# Side-chain swaps in a minibinder against a DUF3052 domain-containing protein

The site considered here, on a DUF3052 domain-containing protein from Actinomycetes, poses a problem of mixed chemistry. Small nonpolar side chains lie among aspartates, and a basic tail runs nearby. A binder has to cover the greasy surface while offering suitable partners to charges of both signs. The structures and outcomes described here are all computed, and none is measured.

Target sequence: MSTTAGHAEGQRSSVELRLRAEKLGFSAGQVVQEIGYDTDVDEDLRRAIEEVTGNALVGADYDDVVDAVLLWWRDGDGDLVDALVDALTSLADGGTVWVLSPKAGRPGHVEPSDITEAAPTAGLAQTSTVSAGRDWSGARLVAPRSKRR

Starting binder sequence: SEATREVTENFIDDLIDNVEDFIEDRQDTLEELAEVKEQLKNPPGGQREALEKRREQLKYQLIVLVKIFFRNNIRIGKIFKRDLRALQ

Here is the predicted structure of the unmutated complex.
Amino acid sequence: MSTTAGHAEGQRSSVELRLRAEKLGFSAGQVVQEIGYDTDVDEDLRRAIEEVTGNALVGADYDDVVDAVLLWWRDGDGDLVDALVDALTSLADGGTVWVLSPKAGRPGHVEPSDITEAAPTAGLAQTSTVSAGRDWSGARLVAPRSKRR
Amino acid sequence: SEATREVTENFIDDLIDNVEDFIEDRQDTLEELAEVKEQLKNPPGGQREALEKRREQLKYQLIVLVKIFFRNNIRIGKIFKRDLRALQ
Repeated sequence: MSTTAGHAEGQRSSVELRLRAEKLGFSAGQVVQEIGYDTDVDEDLRRAIEEVTGNALVGADYDDVVDAVLLWWRDGDGDLVDALVDALTSLADGGTVWVLSPKAGRPGHVEPSDITEAAPTAGLAQTSTVSAGRDWSGARLVAPRSKRR
Repeated sequence: SEATREVTENFIDDLIDNVEDFIEDRQDTLEELAEVKEQLKNPPGGQREALEKRREQLKYQLIVLVKIFFRNNIRIGKIFKRDLRALQ
């Protein structure tokens, strides 16, 4: 029998979102840059990431090193390779770019092969693909590590 | 100091590695492009369209390699500045 739906669902939803942010590899102290924000983004996921890191997401004009980039990317947003190369510019050694794209059947859906092809062209290695929520798929791309570090 | 010297040497090494990587990646890309162009003179059955797509991808990759090279120089500089601050 379900518990009181409103209260229990709210707690599970908050806990589930925080766990999803942690599953995506975010942790306390990280600085995360957000690119491609628009009204269609997953606001709960954004808030969960900020809660896990303890830092507000920084915008495109942030000019210091970031540990990760969240790139909200829809079909029609332009050249994915160019966006990925731009994201690389501020990325920490071994940092992560998460390409968040609408799932199949959603407006702006991006074929997985487009991301798989774009990543190596931009100098990034794709390591996984996960569901980032109901509407968004996440592809994890990793920046090169220094050979001397 | 020793720590400052080490951070500076890592920076210089990273810059050198970026140049070496660019030269190698560009050469590899040019070699594959030449091979694809040669295959397109008499394409294996059913492969023309895939080879034409690959040729265009490789041409674009040559442009992108230059962009990556310069972006990596900026990135290496930013990391160097952060590493120096961490020594303070």

In the 88-residue starting design, helix 1 presents aspartates to the target's tail, from Ser146 to Arg149. Helix 2 lies along the target helix bearing Val81, Val85 and Thr89 and reaches the neighbouring loops. Each variant is made from the running best and compared with it.

## R75A and R82P

Both swaps fall in helix 2. Binder Arg75 rests against target Thr89 and hydrogen-bonds to the backbone of Leu91 and Ala92, while binder Arg82 leans on target Val65. The variant is predicted to bind far more weakly, and no reliable bound arrangement emerges. Alanine cannot supply those hydrogen bonds and proline tends to break helices, so either swap could be responsible.

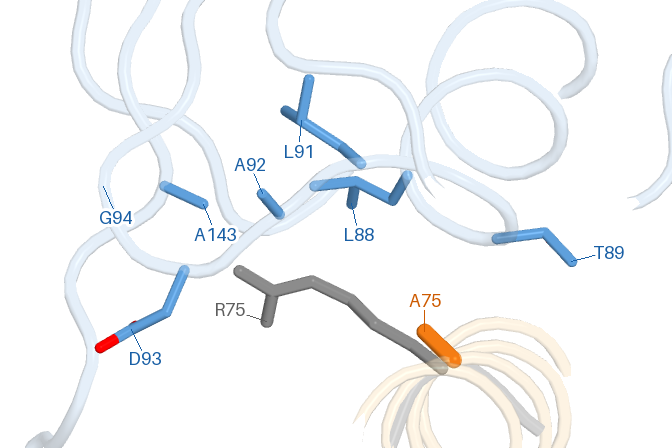
R75A near target Thr89, Leu91 and Ala92, with the old side chain in gray, the new one in orange and target residues in blue. Only one of the repeated predictions is pictured each time, with dashes for its possible hydrogen bonds; the text counts only contacts that most of the models share.

## Y60K

Binder Tyr60, in helix 2, hydrogen-bonds to target Asp79 and lies against Val81. With lysine here, the predicted effect is strongly negative. Lys60 forms a salt bridge with Asp79 but leaves Val81, and binder Asp14 loses its bridge to target Arg149. An exposed charge pair seems a poor substitute for a ring that covers nonpolar surface.

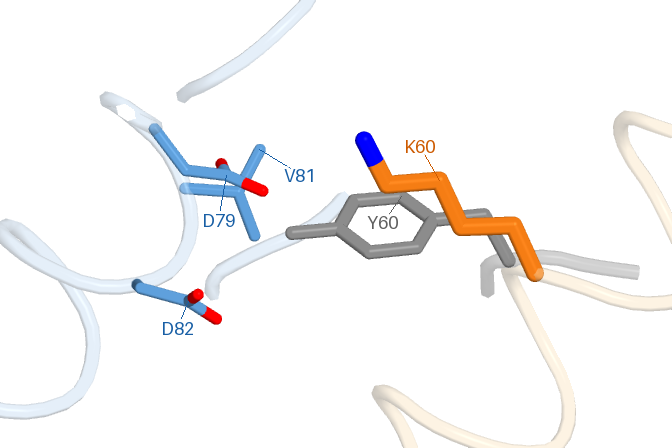
Y60K beside target Asp79, Val81 and Asp82.

## Y60R

The same tyrosine, with its contacts to target Asp79 and Val81, now becomes arginine. This swap is expected to hurt, though less than lysine. Arg60 pairs with Asp79 and still touches Val81, which may explain the smaller penalty. Its flexible chain probably covers the valine less well than a rigid ring.

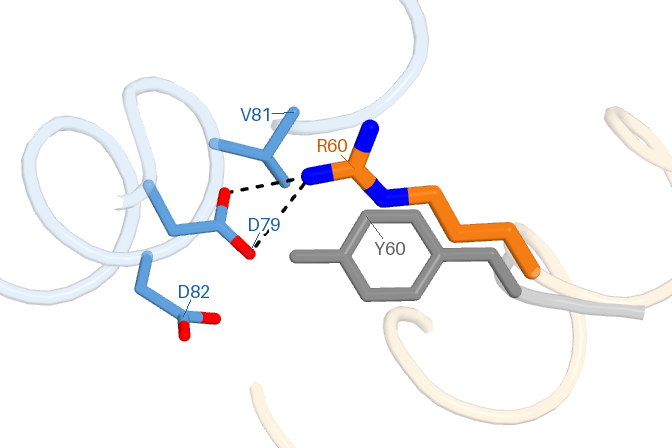
Y60R with target Asp79, Val81 and Asp82.

## Y60K and V64P

Lysine again replaces the tyrosine that meets target Asp79 and Val81, and proline replaces binder Val64, which sits against target Val81 and Thr121. The pair comes out far behind in the prediction. Pro64 keeps the valine's partners and binder Lys67 gains target Val85 and Asp86, but Lys60 has no stable contact and the bridge from binder Asp14 to target Arg149 disappears. Proline may distort helix 2, although Y60K is already very costly alone.

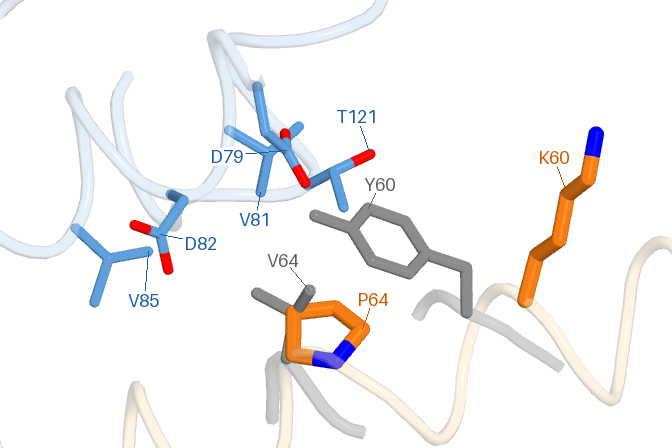
V64P and Y60K near target Asp79, Val81 and Thr121.

## D21N

Binder Asp21, in helix 1, forms a salt bridge with target Lys147. Changing it to asparagine leaves predicted binding about the same. Asn21 hydrogen-bonds to that lysine, while binder Asp17 gains hydrogen bonds to target Ser146 and the backbone of Lys147 and Arg148. A neutral polar group appears sufficient here, and the starting design remains the running best.

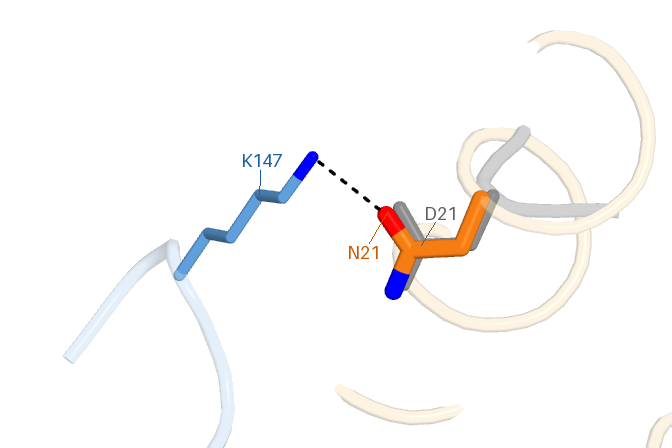
D21N next to target Lys147.

## I68L

Binder Ile68, in helix 2, fits against target Val85 and Ala122. The leucine variant is predicted to bind more tightly and becomes the running best. Leu68 has the same partners, and binder Lys67 now also touches Val85. Leucine branches farther from the backbone and favors helices more than isoleucine does, so a better fit or a steadier helix could explain the gain.

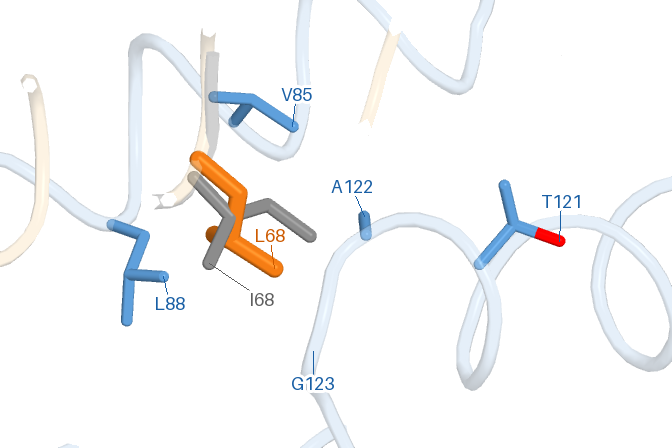
I68L among target Val85, Leu88, Thr121 and Ala122.

## R54E and L68Q

Binder Arg54, in helix 2, has no lasting target contact, whereas Leu68 covers target Val85 and Ala122. Together, these swaps are predicted to diminish binding. Glu54 stays clear of the target. Gln68 keeps Val85 and hydrogen-bonds to the backbone of Thr121 and Ala122, while binder Lys67 presses against target Asp82. Burying an amide may cost more than its hydrogen bonds return, but the charge reversal at 54 could also contribute.

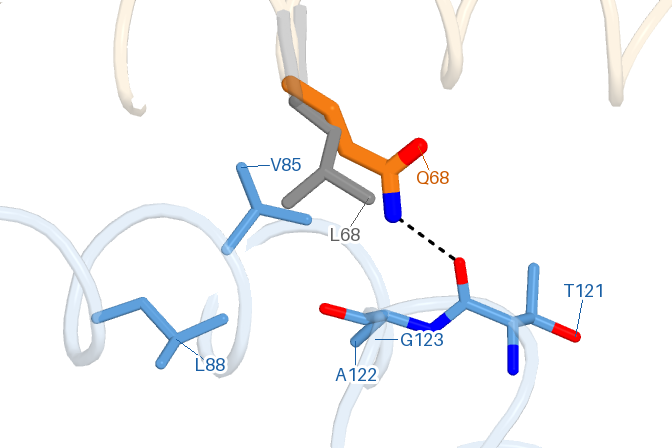
L68Q with target Val85, Thr121 and Ala122.

## L68Y and I79L

Tyrosine replaces the leucine on target Val85 and Ala122, and leucine replaces binder Ile79, which touches target Ala92 from later in helix 2. The prediction shows little difference, so neither swap is kept. Tyr68 trades Val85 for Leu88, Leu79 adds target Val65, and binder Asp21 loses its bridge to target Lys147. The surface around Ala122 seems able to accommodate a ring.

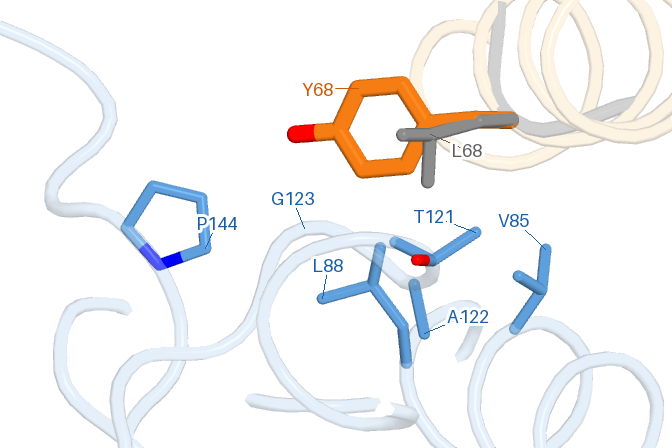
L68Y near target Val85, Leu88 and Ala122.

## K37E and Q61I

Neither binder Lys37, in helix 1, nor Gln61, in helix 2, makes a persistent target contact. This variant comes out ahead in the prediction, and both swaps join I68L in the running best. Glu37 remains away from the target, Ile61 only grazes target Thr121, and binder Arg75 now rests against target Leu91 too. These small changes do not clearly explain the gain, and neither swap can be credited alone.

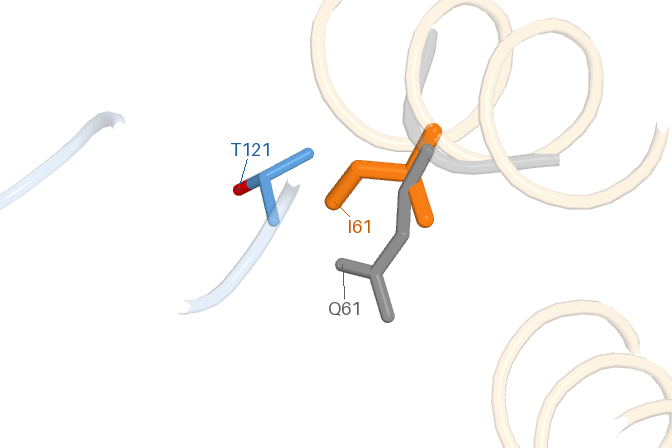
Q61I beside target Thr121.

## R75W

In the running best, binder Arg75 lies against target Leu88, Thr89 and Leu91 and hydrogen-bonds to the backbone of Leu91 and Ala92. Tryptophan is expected to hurt severely, and the binder no longer has a dependable placement. Arginine's slender chain ends in several hydrogen-bond donors, well suited to exposed backbone carbonyls. A bulky indole probably cannot reproduce that reach and geometry.

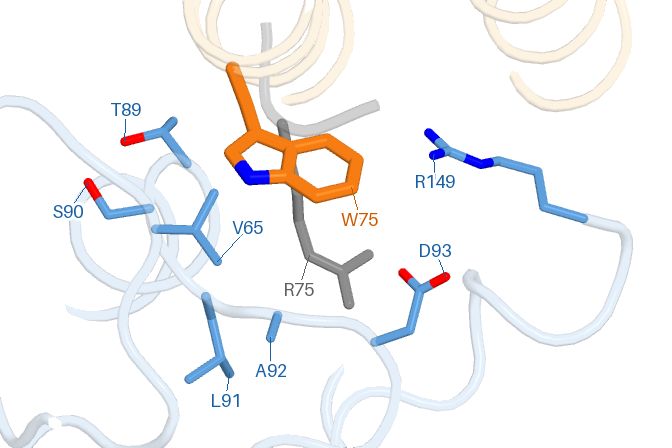
R75W near target Thr89, Leu91, Ala92 and Asp93.

## L68Y and R71M

Binder Leu68 contacts target Val85 and Ala122. A turn along the helix, binder Arg71 lies across target Val85 and Thr89 and pairs with Asp86. The predicted effect of swapping both is roughly neutral, and the running best stands. Tyr68 meets target Leu88, Ala122 and Gly123, while Met71 keeps Val85 and Thr89 without the salt bridge. Nonpolar coverage may matter more than charge at 71, unless the tyrosine masks a loss.

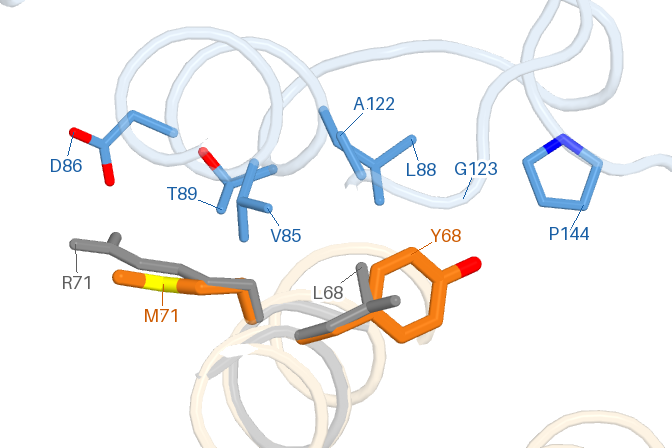
L68Y and R71M with target Val85, Asp86, Leu88, Thr89 and Ala122.

## K67R and R71Y

Binder Lys67 bridges to target Asp82 and Asp86 and touches Val85, while binder Arg71 contacts target Val85, Asp86 and Thr89. The double swap is predicted to bind more weakly. Arg67 preserves the lysine's interactions, but Tyr71 retains only Val85, and binder Arg75 loses its packing with target Leu91. Since methionine was tolerated without the salt bridge, the ring's failure to cover Thr89 is a plausible cause, though neither swap is tested alone.

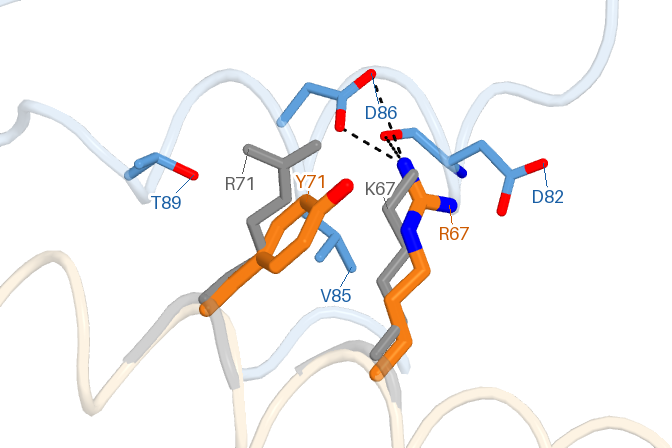
K67R and R71Y along target Asp82, Val85, Asp86 and Thr89.

## D14Y and R75W

Binder Asp14, in helix 1, hydrogen-bonds to target Ser146 and pairs with Arg148 and Arg149. Binder Arg75 holds the target segment from Leu88 to Ala92. Replacing both is predicted to diminish binding sharply, leaving no trustworthy model of the complex. R75W does this by itself, so the variant says little about Asp14.

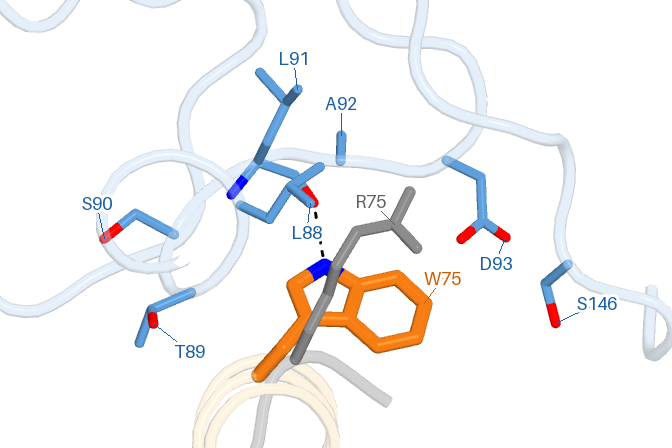
R75W with target Leu88, Thr89, Leu91 and Ala92.

## R71K

Lysine replaces binder Arg71, which spans target Val85 and Thr89 and bridges to Asp86. The variant comes out level in the prediction and is not carried forward. Lys71 keeps all these interactions, although binder Arg75 no longer packs with target Leu91. As with methionine, a long flexible chain seems to be what this position needs.

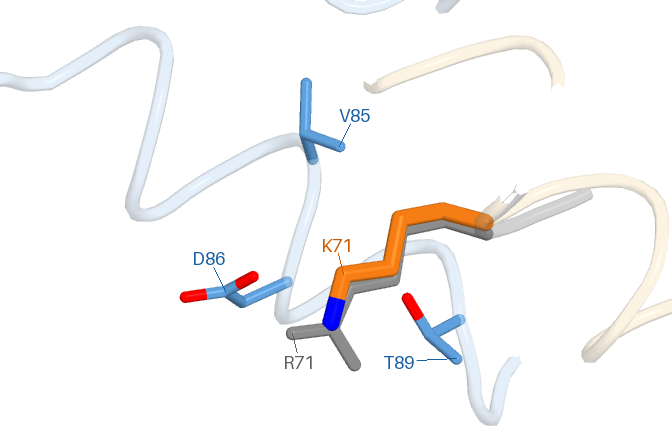
R71K beside target Val85, Asp86 and Thr89.

## I74E and G77V

Within helix 2, binder Ile74 touches target Thr89 and Gly77 has no regular partner on the target. These swaps are expected neither to help nor to hurt, and are set aside. Glu74 still meets Thr89, and Val77 stays off the interface. Binder Arg75 gains a salt bridge with target Asp93 while losing its packing with Leu91. Glutamate's methylene groups may supply enough contact at position 74.

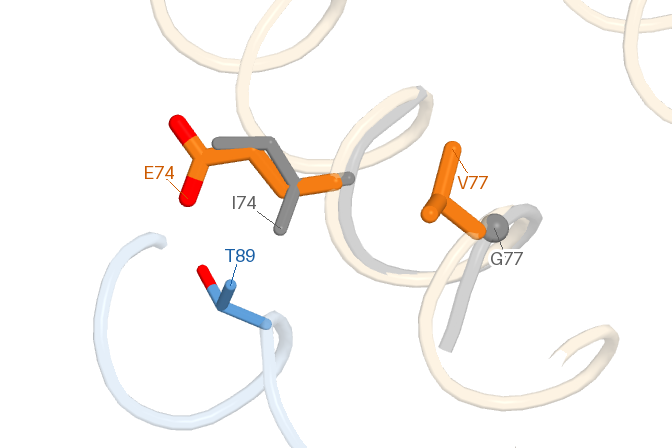
I74E and G77V, with target Thr89.

## I61N

Binder Ile61, which only brushes target Thr121, becomes asparagine. Predicted binding is essentially unchanged, so isoleucine stays. Asn61 makes an equally faint contact, and binder Arg75 loses its packing with target Leu91. Position 61 evidently need not be hydrophobic, which argues against isoleucine's packing as the source of the earlier gain.

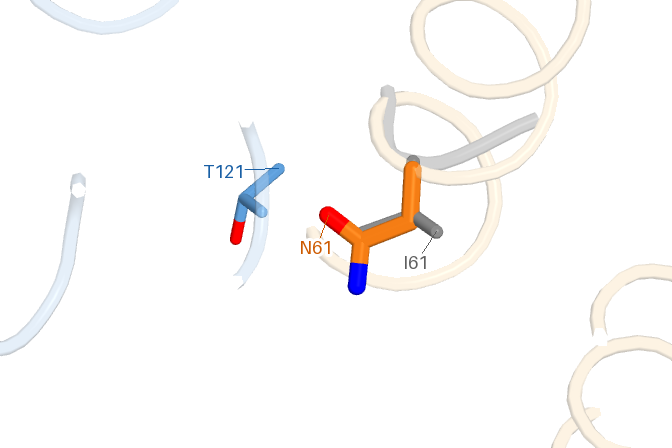
I61N next to target Thr121.

## Y60R and L68I

Arginine replaces binder Tyr60, the partner of target Asp79 and Val81, while Leu68, on target Val85 and Ala122, reverts to isoleucine. The predicted effect is large and negative. Both new residues keep those partners, with Arg60 forming a salt bridge to Asp79. Binder Asn10 gains contact with target Arg149, but binder Arg71 and Arg75 lose their packing with target Thr89 and Leu91, respectively. Earlier single swaps favored both Tyr60 and Leu68, so the penalties probably accumulate.

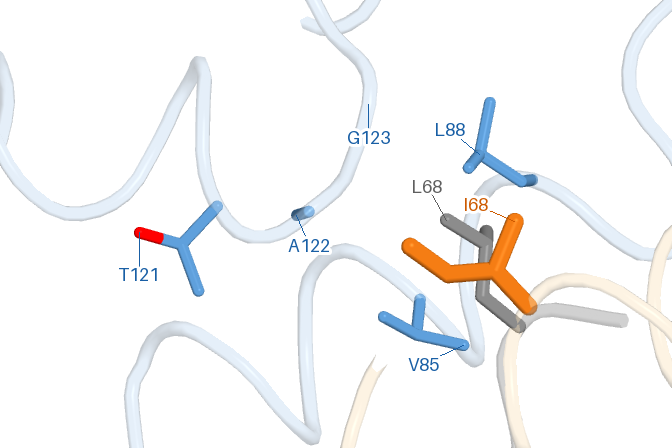
L68I among target Val85, Leu88, Thr121 and Ala122.

## The resulting design

The best design overall carries K37E, Q61I and I68L. It is predicted to bind far more tightly than the starting design, with a confidently modelled interface.

Final binder sequence: SEATREVTENFIDDLIDNVEDFIEDRQDTLEELAEVEEQLKNPPGGQREALEKRREQLKYILIVLVKLFFRNNIRIGKIFKRDLRALQ

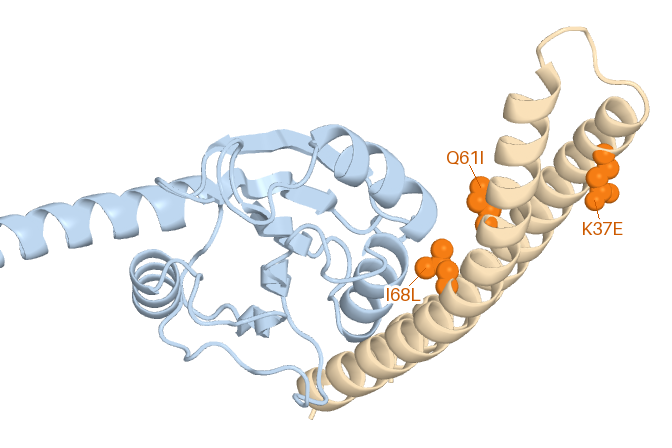
The whole final complex, with the target in pale blue, the binder in pale orange and the side chains that differ from the start as orange spheres.

## What this target wants from a binder

The predictions favor an interface carried by helix 2. Binder position 75 prefers arginine, which reaches the backbone of target Leu91 and Ala92. Position 60 prefers tyrosine, which covers target Val81 while hydrogen-bonding to Asp79. Position 68 needs a largely nonpolar side chain against target Ala122, with leucine ahead of isoleucine and tyrosine tolerated in paired swaps. Position 71 suits a long flexible chain across target Val85 and Thr89, and its charge may be optional.

Around these, the best model keeps binder Val64 on target Val81 and Thr121, and binder Lys67 between target Asp82 and Asp86. Binder Asp13, Asp14 and Asp83 face the arginines of the target's tail, although their individual importance is untested. Binder positions 21, 61, 74, 77 and 79 appear more forgiving.

The predictions disfavor lysine or arginine at 60 and tryptophan at 75. Alanine at 75, glutamine at 68, tyrosine at 71 and proline in helix 2 also warrant caution, though each appears only alongside another swap. On this surface, the models suggest that a new salt bridge or hydrogen bond is a poor trade for well-fitted nonpolar contact.